Side-chain swaps in a nanobody against an aldehyde-activating protein

The target was an aldehyde-activating protein from Pseudomonadota: MTTQTYHGSCHCGQVRYEVDLDPAKLSGGKCNCSICRKTRNWSTSVQPGAFRLLSGEGAVTDYQFGTMSMHWPFCSRCGVRSYGHGDIPEMGGAFYSVQLACLDDIDDALLAAAPVTTCDGKGNDWMHPASPDQQKFL

The starting nanobody, numbered sequentially rather than by an antibody scheme: QVQLQESGGGLVQPGGSLRLSCAASGSDISHLYMGWYRQAPGKQRELVAAITFGGGPNYADSVKGRFTISRDNAKNTVYLQMNSLKPEDTAVYYCTAIELEYLERYWGQGTQVTVSS

Backbone model:
């Protein structure tokens, strides 16, 4: 199975991008840490070469904190954070992350079949999943 | 706040070995990504090695096979074992820690490593 190009967007359409994903290897990550919980993160990560922003570069507010090594751009008009990116050398360098719920042309059956992994970042236990009760609301 | 203190630097001949230590205080390192950076004169600070909470190491290509990073959570200490040292390894070595929830980074004061024939 080879990679396919999918298209993602915010709600109002100002932010649009392409991402190359292998549907046979698709998985989604969630985390109970504060930023992920508040943004309802359900995402998959790719190498930078697999992501292309098509529009909306000037239409986002780019939320950053701490070392400013992670970017959470949300659409300035509709508020949707349809993708993110970062560069943390200790974690392997640069990456892009796309919200699976923001992909416009991916089959629902594929999303439903994608494994979900969770992380207990709030408990500072990044090697273990969130508790079963927490998973119900992530 | 996390305080980091390096030790173990010094002068060594090419082919020699040194073991750097980074003692942490103010927080338990079991929650932190730990790493070593180095900075040679006139160059930018560069990552040498990093280690995850679970002990998974990551190395710069220039040191793979010669350097080993490890952590001892009970002693709140991270180590860098440096073998087969070369003159190009000469630099100030800095311990670093990253807390991932809020992306806070801490640095030690640095320890000089000089490899000279």
């Amino acid at each position: 199975m080879t990679t396919q190009t999918y298209h993602g967007s915010c709600h109002c359409g100002q932010v649009r991008y392409e991402v190359d994903l292998d549907p046979a290897k698709l998985s989604g990550g969630k985390c109970n840490c504060s930023i992920c919980r508040k943004t309802r993160n359900w995402s998959t990560s790719v190498q930078p070469g697999a992501f292309r922003l098509l529009s909306g570069e000037g239409a986002v507010t780019d939320y950053q904190f701490g070392t400013m090594s992670m970017h959470w751009p949300f659409c300035s008009r509709c508020g949707v954070r349809s993708y993110g990116h970062g560069d943390i050398p200790e974690m392997g360098g640069a990456f892009y992350s796309v919200q699976l719920a923001c992909l416009d042309d991916i089959d629902d059956a594929l999303l439903a079949a994608a494994p979900v992994t969770t992380c207990d970042g709030k408990g500072n236990d990044w090697m273990h999943p969130a508790s079963p009760d927490q998973q119900k609301f992530l | 706040q996390v305080q980091l203190q390096e030790s173990g630097g010094g002068l060594v001949q090419p082919g020699g070995s040194l073991r750097l230590s980074c003692a942490a205080s103010g927080s338990d390192i079991s929650h932190l990504y730990m790493g070593w950076y180095r900075q040679a004169p006139g160059k930018q600070r560069e990552l040498v090695a990093a280690i995850t909470f679970g002990g998974g190491p990551n190395y710069a290509d220039s040191v793979k096979g010669r350097f080993t990073i490890s952590r001892d959570n009970a002693k709140n200490t991270v180590y860098l074992q440096m073998n087969s040292l070369k003159p190009e390894d000469t630099a100030v070595y800095y311990c670093t820690a990253i807390e991932l929830e809020y992306l806070e980074r801490y640095w030690g004061q640095g320890t000089q490593v000089t490899v000279s024939s």

All structures and binding effects here were predicted, and nothing was measured.

Engineered into the starting design, Y33→R/R105→Q sharply loosened predicted binding. Y33 in CDR1 had rested against the target's E90 and M91, and R105 in CDR3 had formed a salt bridge with that same glutamate. The candidate had no reliable pose, so blaming the lost bridge or the new arginine would be a guess.

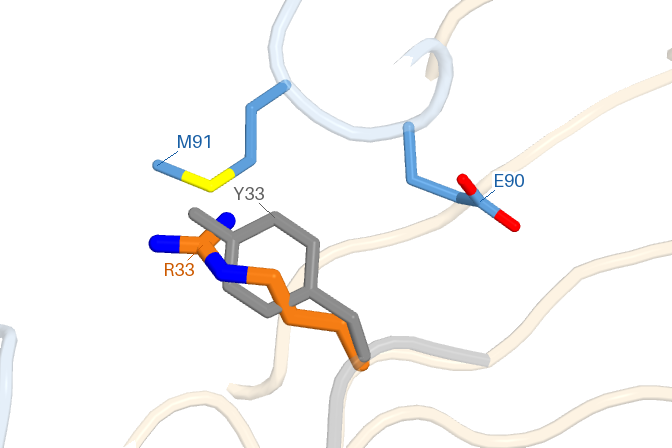
Y33→R overlaid on the earlier pose, with the old side chain gray, the new one orange and target E90 and M91 blue. Here and below, any dashes link polar atoms that lie close in one sampled model; the description keeps to bonds found in a majority of the models.

For A50→R/E101→V, the predicted effect on binding was strongly unfavorable. A50 in CDR2 had sat against target E90, while E101 in CDR3 had touched target C33 and hydrogen-bonded to S34. No trustworthy pose emerged. Arginine may not have fitted in an alanine's space, and valine's side chain cannot hydrogen-bond.

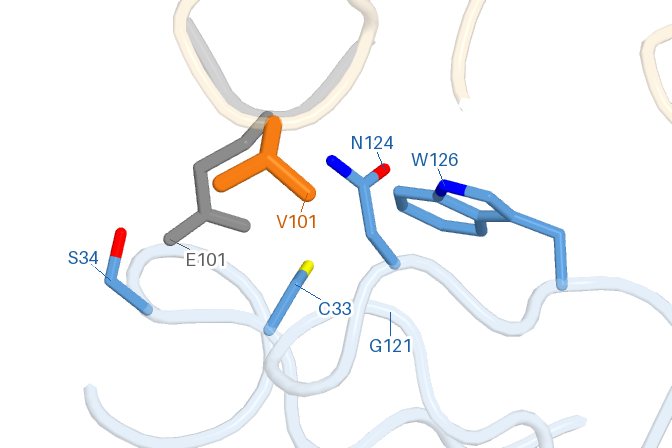
E101→V overlaid on the earlier pose, near target C33, S34 and W126.

Honestly, I98→R/Y102→W looked like a big step backward in the prediction. In CDR3, I98 had leaned on target E90, and Y102 had grazed target S34, F65 and G66. Both swaps added bulk, so crowding was plausible, but the placement was too uncertain to tell.

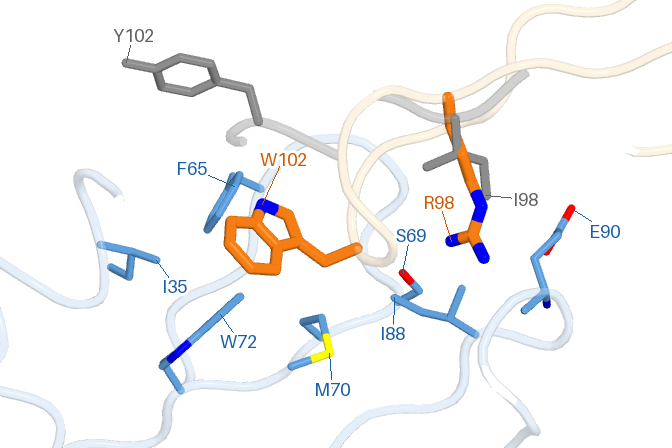
I98→R/Y102→W overlaid on the earlier pose, near target I35, F65, M70 and E90.

Carrying Y102→F, the binder roughly matched the running best in predicted strength. Phenylalanine brushed target S34, F65 and G66 just as tyrosine had, suggesting that the hydroxyl contributed little. The swap was not kept.

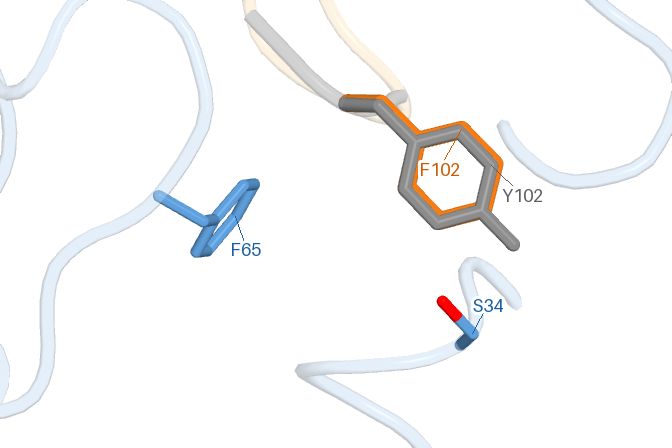
Y102→F beside target S34 and F65.

Built into the running best, Y33→I/R105→Y loosened predicted binding. The ring against target E90 and M91 became a branched hydrocarbon, and the arginine paired with E90 became uncharged. Without a dependable pose, this candidate alone could not show which mattered.

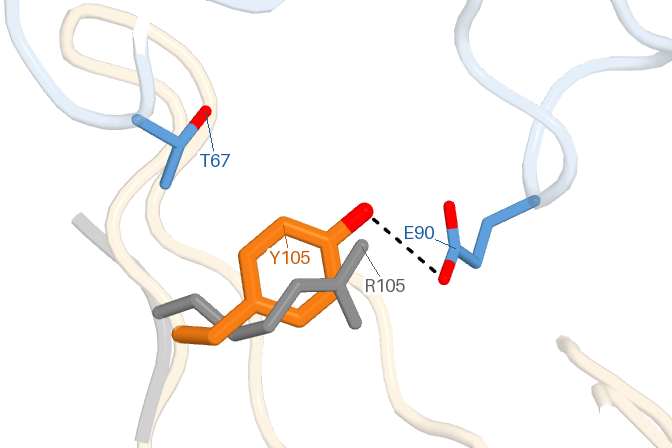
R105→Y beside target T67 and E90.

The computed effect of F53→M/G54→F was unfavorable. In CDR2, F53 had lain against target W126, with G54 just reaching target M127. The new pose was unreliable, though losing an aromatic pairing or glycine's backbone freedom could have hurt.

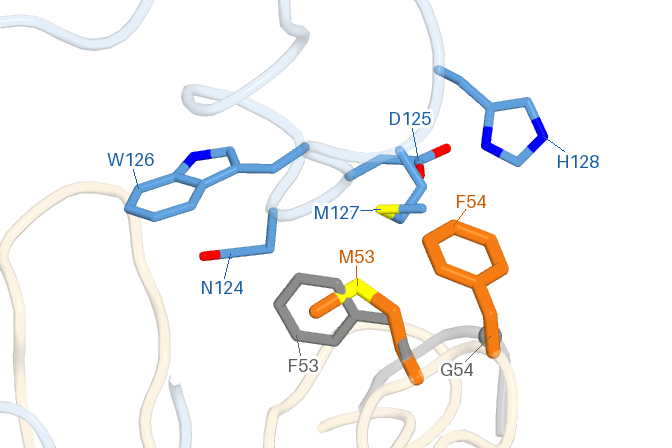
F53→M/G54→F near target N124, W126 and M127.

Honestly, L103→G looked like a wash for predicted binding. This CDR3 leucine had nestled against target F65, M70 and W72, its backbone hydrogen-bonded to that of T67. Glycine lost the packing but bonded to the backbones of target T67 and M68. The binder's I98 and L100 also reached M68, and its R105 backbone bonded to T67, which may have compensated. Leucine stayed.

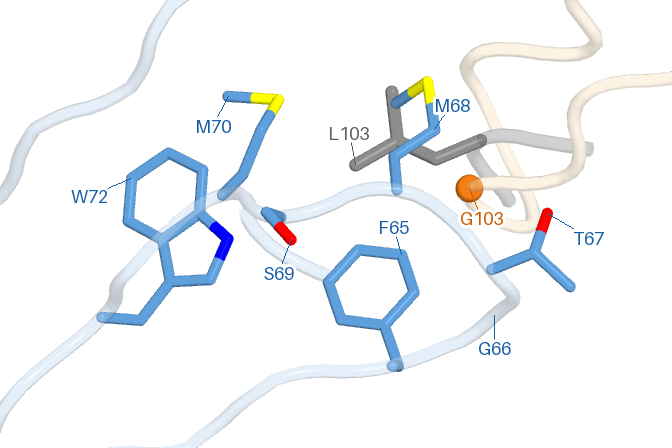
L103→G near target F65, T67, M68, M70 and W72.

With Y33→T/L103→I, the modelled interaction was about as strong as the running best's. T33 still touched target E90 and M91, and I103 met target F65, T67 and M70 with its backbone bond intact. Binder N58 gained a hydrogen bond to the E90 backbone, while binder I98 lost its packing on that residue. The replacements apparently did much the same jobs, and neither was kept.

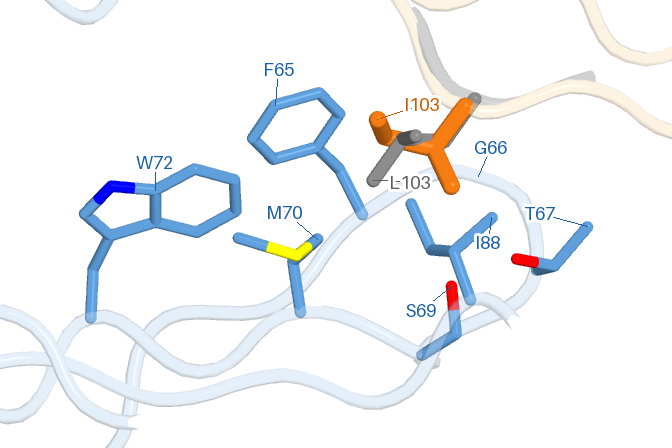
L103→I near target F65, T67, M70 and W72.

Introduced alone, Y33→I tightened predicted binding and became the running best. Isoleucine kept the contact with target E90 and M91, and binder N58 gained a hydrogen bond to the E90 backbone. That bond had also appeared in the neutral threonine candidate, so a compact, hydrophobic fit against methionine may have mattered more. In hindsight, R105→Y was the likely liability in the earlier pair.

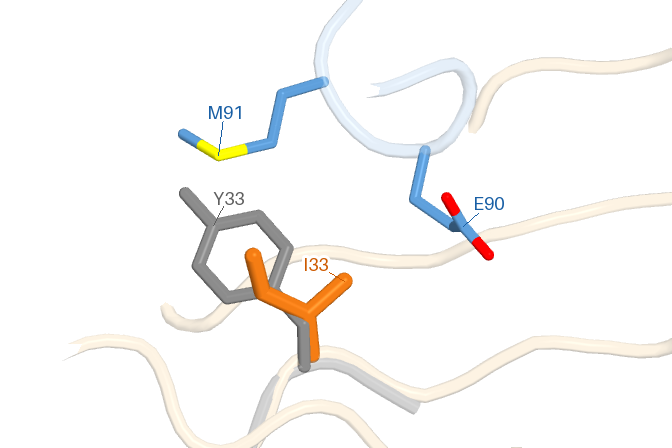
Y33→I beside target E90 and M91.

For I33→F/G54→N, the predicted effect was unfavorable. F33 still met target E90 and M91, and N54 settled against target M127. Meanwhile binder Y102 gained a hydrogen bond to target S34, and binder E101 lost its bond to that serine's backbone. A ring at 33 may have fitted less well, but the swaps were not separated.

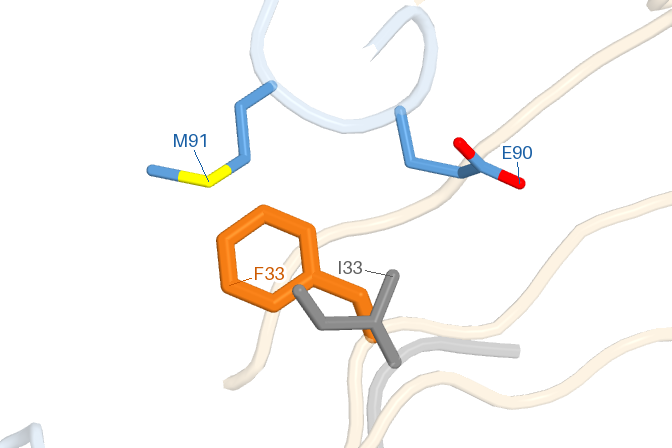
I33→F beside target E90 and M91.

Frankly, I98→L/E101→D looked like an improvement in the prediction, and both swaps were carried forward. L98 only skimmed target T67, I88 and E90, where isoleucine had pressed on E90. D101 kept the hydrogen bonds to target S34 and its backbone while trading contact with C33 for W126, and binder Y102 settled against S34. The shorter acid may have let the loop sit more snugly, though neither swap could be credited alone.

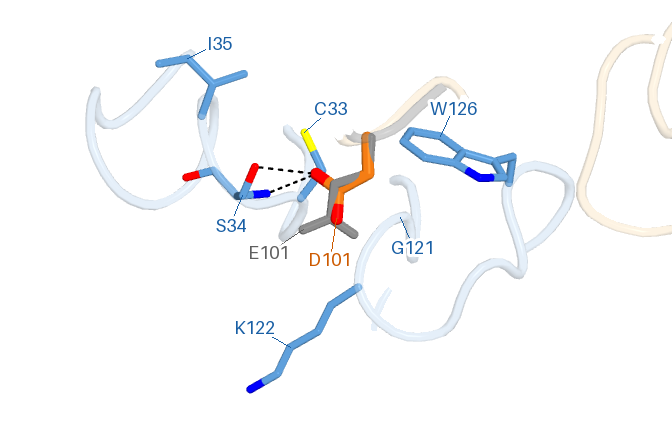
E101→D near target C33, S34 and W126.

Carrying T52→G/Y102→I, the binder formed a far weaker predicted interaction than the running best. Position 52 in CDR2 lost its faint touch on target E90, and I102 left target S34 to graze F65 and G66. Binder D101 exchanged target W126 for C33 and bonded to S34 through its own backbone, while binder L98 gained contact with E90. Losing the ring or making CDR2 floppier might have outweighed those gains.

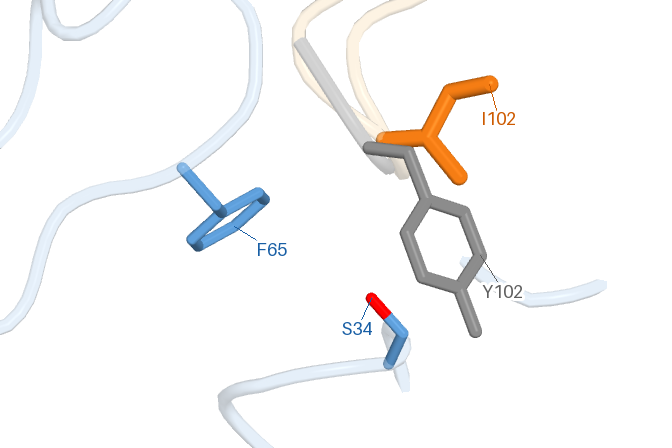
Y102→I beside target S34 and F65.

Placed in the running best, T52→L preserved predicted binding and was set aside. Threonine had only brushed target E90, and leucine did little more with E90 and M91, consistent with a peripheral position.

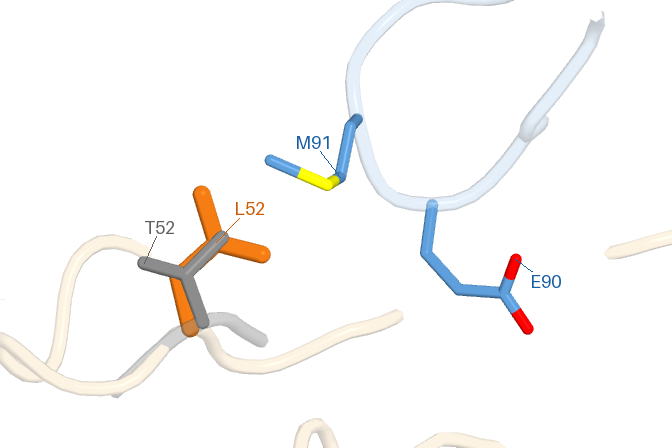
T52→L beside target E90 and M91.

The computed effect of H31→T was essentially null. This CDR1 histidine had touched target N124 and hydrogen-bonded to its backbone. Threonine kept only the touch, so the bond was apparently dispensable. Histidine stayed.

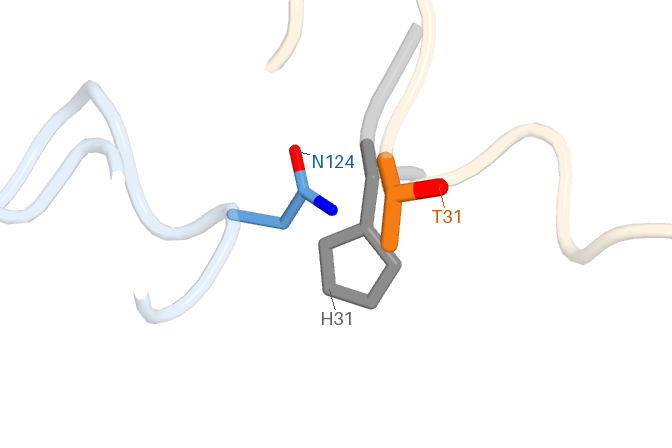
H31→T beside target N124.

Honestly, T52→L/G56→T/P57→T/E104→R looked like a gain in predicted binding, and it became the running best. L52 again just skimmed target E90 and M91. Binder positions 56 and 57 in CDR2 and 104 in CDR3 made no lasting target contact before or after, so the contacts did not explain the gain. Loop shape or overall charge might have contributed.

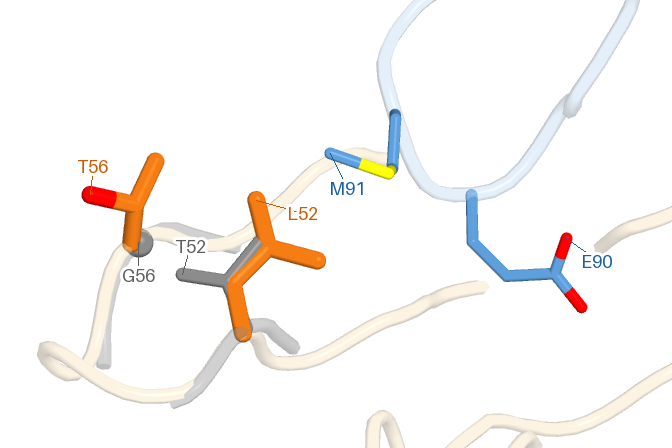
T52→L/G56→T with target E90 and M91.

With L100→P/L103→K, the modelled interaction was much weaker than the running best's. In CDR3, L100 had lain against target M91 and W126, whereas proline met N124 and W126. K103 kept target F65 but lost M70 and the backbone bond to T67. Binder Y102 took over those partners and left target S34, and binder D101 lost its hydrogen bonds there. Proline's rigidity or a charge on a greasy patch may have rearranged the loop.

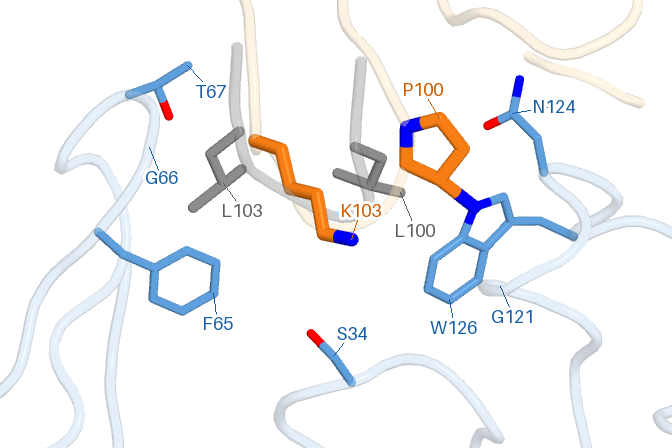
L100→P/L103→K near target S34, F65, T67, N124 and W126.

Engineered into the running best, H31→T/E99→S/D101→F/L103→H greatly loosened predicted binding. The pose shifted, with T31 leaving target N124 and S99 in CDR3 losing a faint touch on it. F101 met target N32, C33 and G121 without the S34 hydrogen bonds, and H103 kept target F65 and the T67 bond but lost M70. Binder F53 and Y102 also came off target M127 and S34, respectively. Removing the acid was a reasonable suspect, but it was not isolated.

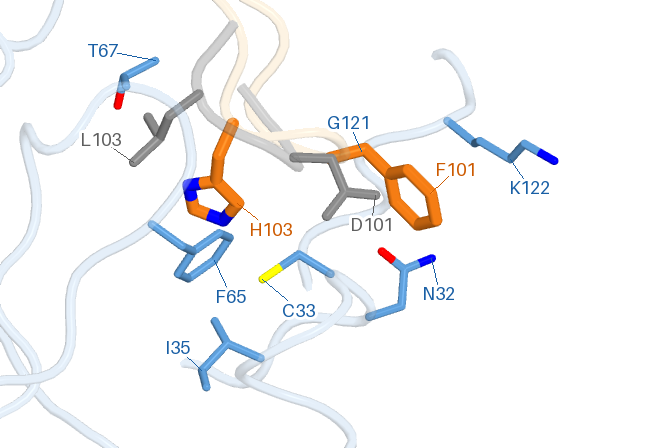
D101→F/L103→H near target N32, C33, F65, T67 and G121.

The overall best carried Y33→I/T52→L/G56→T/P57→T/I98→L/E101→D/E104→R. It had a confidently modelled interface and was predicted to bind far better than the start.

Its sequence: QVQLQESGGGLVQPGGSLRLSCAASGSDISHLIMGWYRQAPGKQRELVAAILFGGTTNYADSVKGRFTISRDNAKNTVYLQMNSLKPEDTAVYYCTALELDYLRRYWGQGTQVTVSS

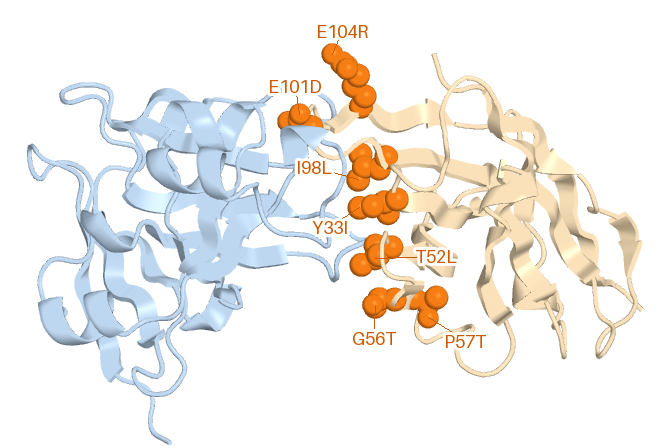
The final complex, with the target pale blue, the binder pale orange and side chains that differ from the start as orange spheres.

The predictions favored a binder that surrounded target E90, with a salt bridge from R105, a hydrogen bond from framework Y37, one from N58 to the glutamate's backbone, and packing from I33, L47 and A50. The clearest single lesson was isoleucine over tyrosine at binder position 33, beside target M91. Hydrophobic F53 and L100 on the binder covered target W126.

In CDR3, they favored an acid at 101 hydrogen-bonding to target S34, best as aspartate alongside binder L98, and tyrosine or phenylalanine at 102. At binder position 103, the backbone bond to target T67 seemed more important than side-chain size, though it was not sufficient by itself.

They disfavored candidates that put arginine at binder positions 33, 50 or 98, removed the charge at 101 or 105, replaced G54, or introduced glycine at 52, methionine at 53, proline at 100, isoleucine or tryptophan at 102, or lysine or histidine at 103. All of those came in combinations, so each is a suspect to avoid rather than an established cause.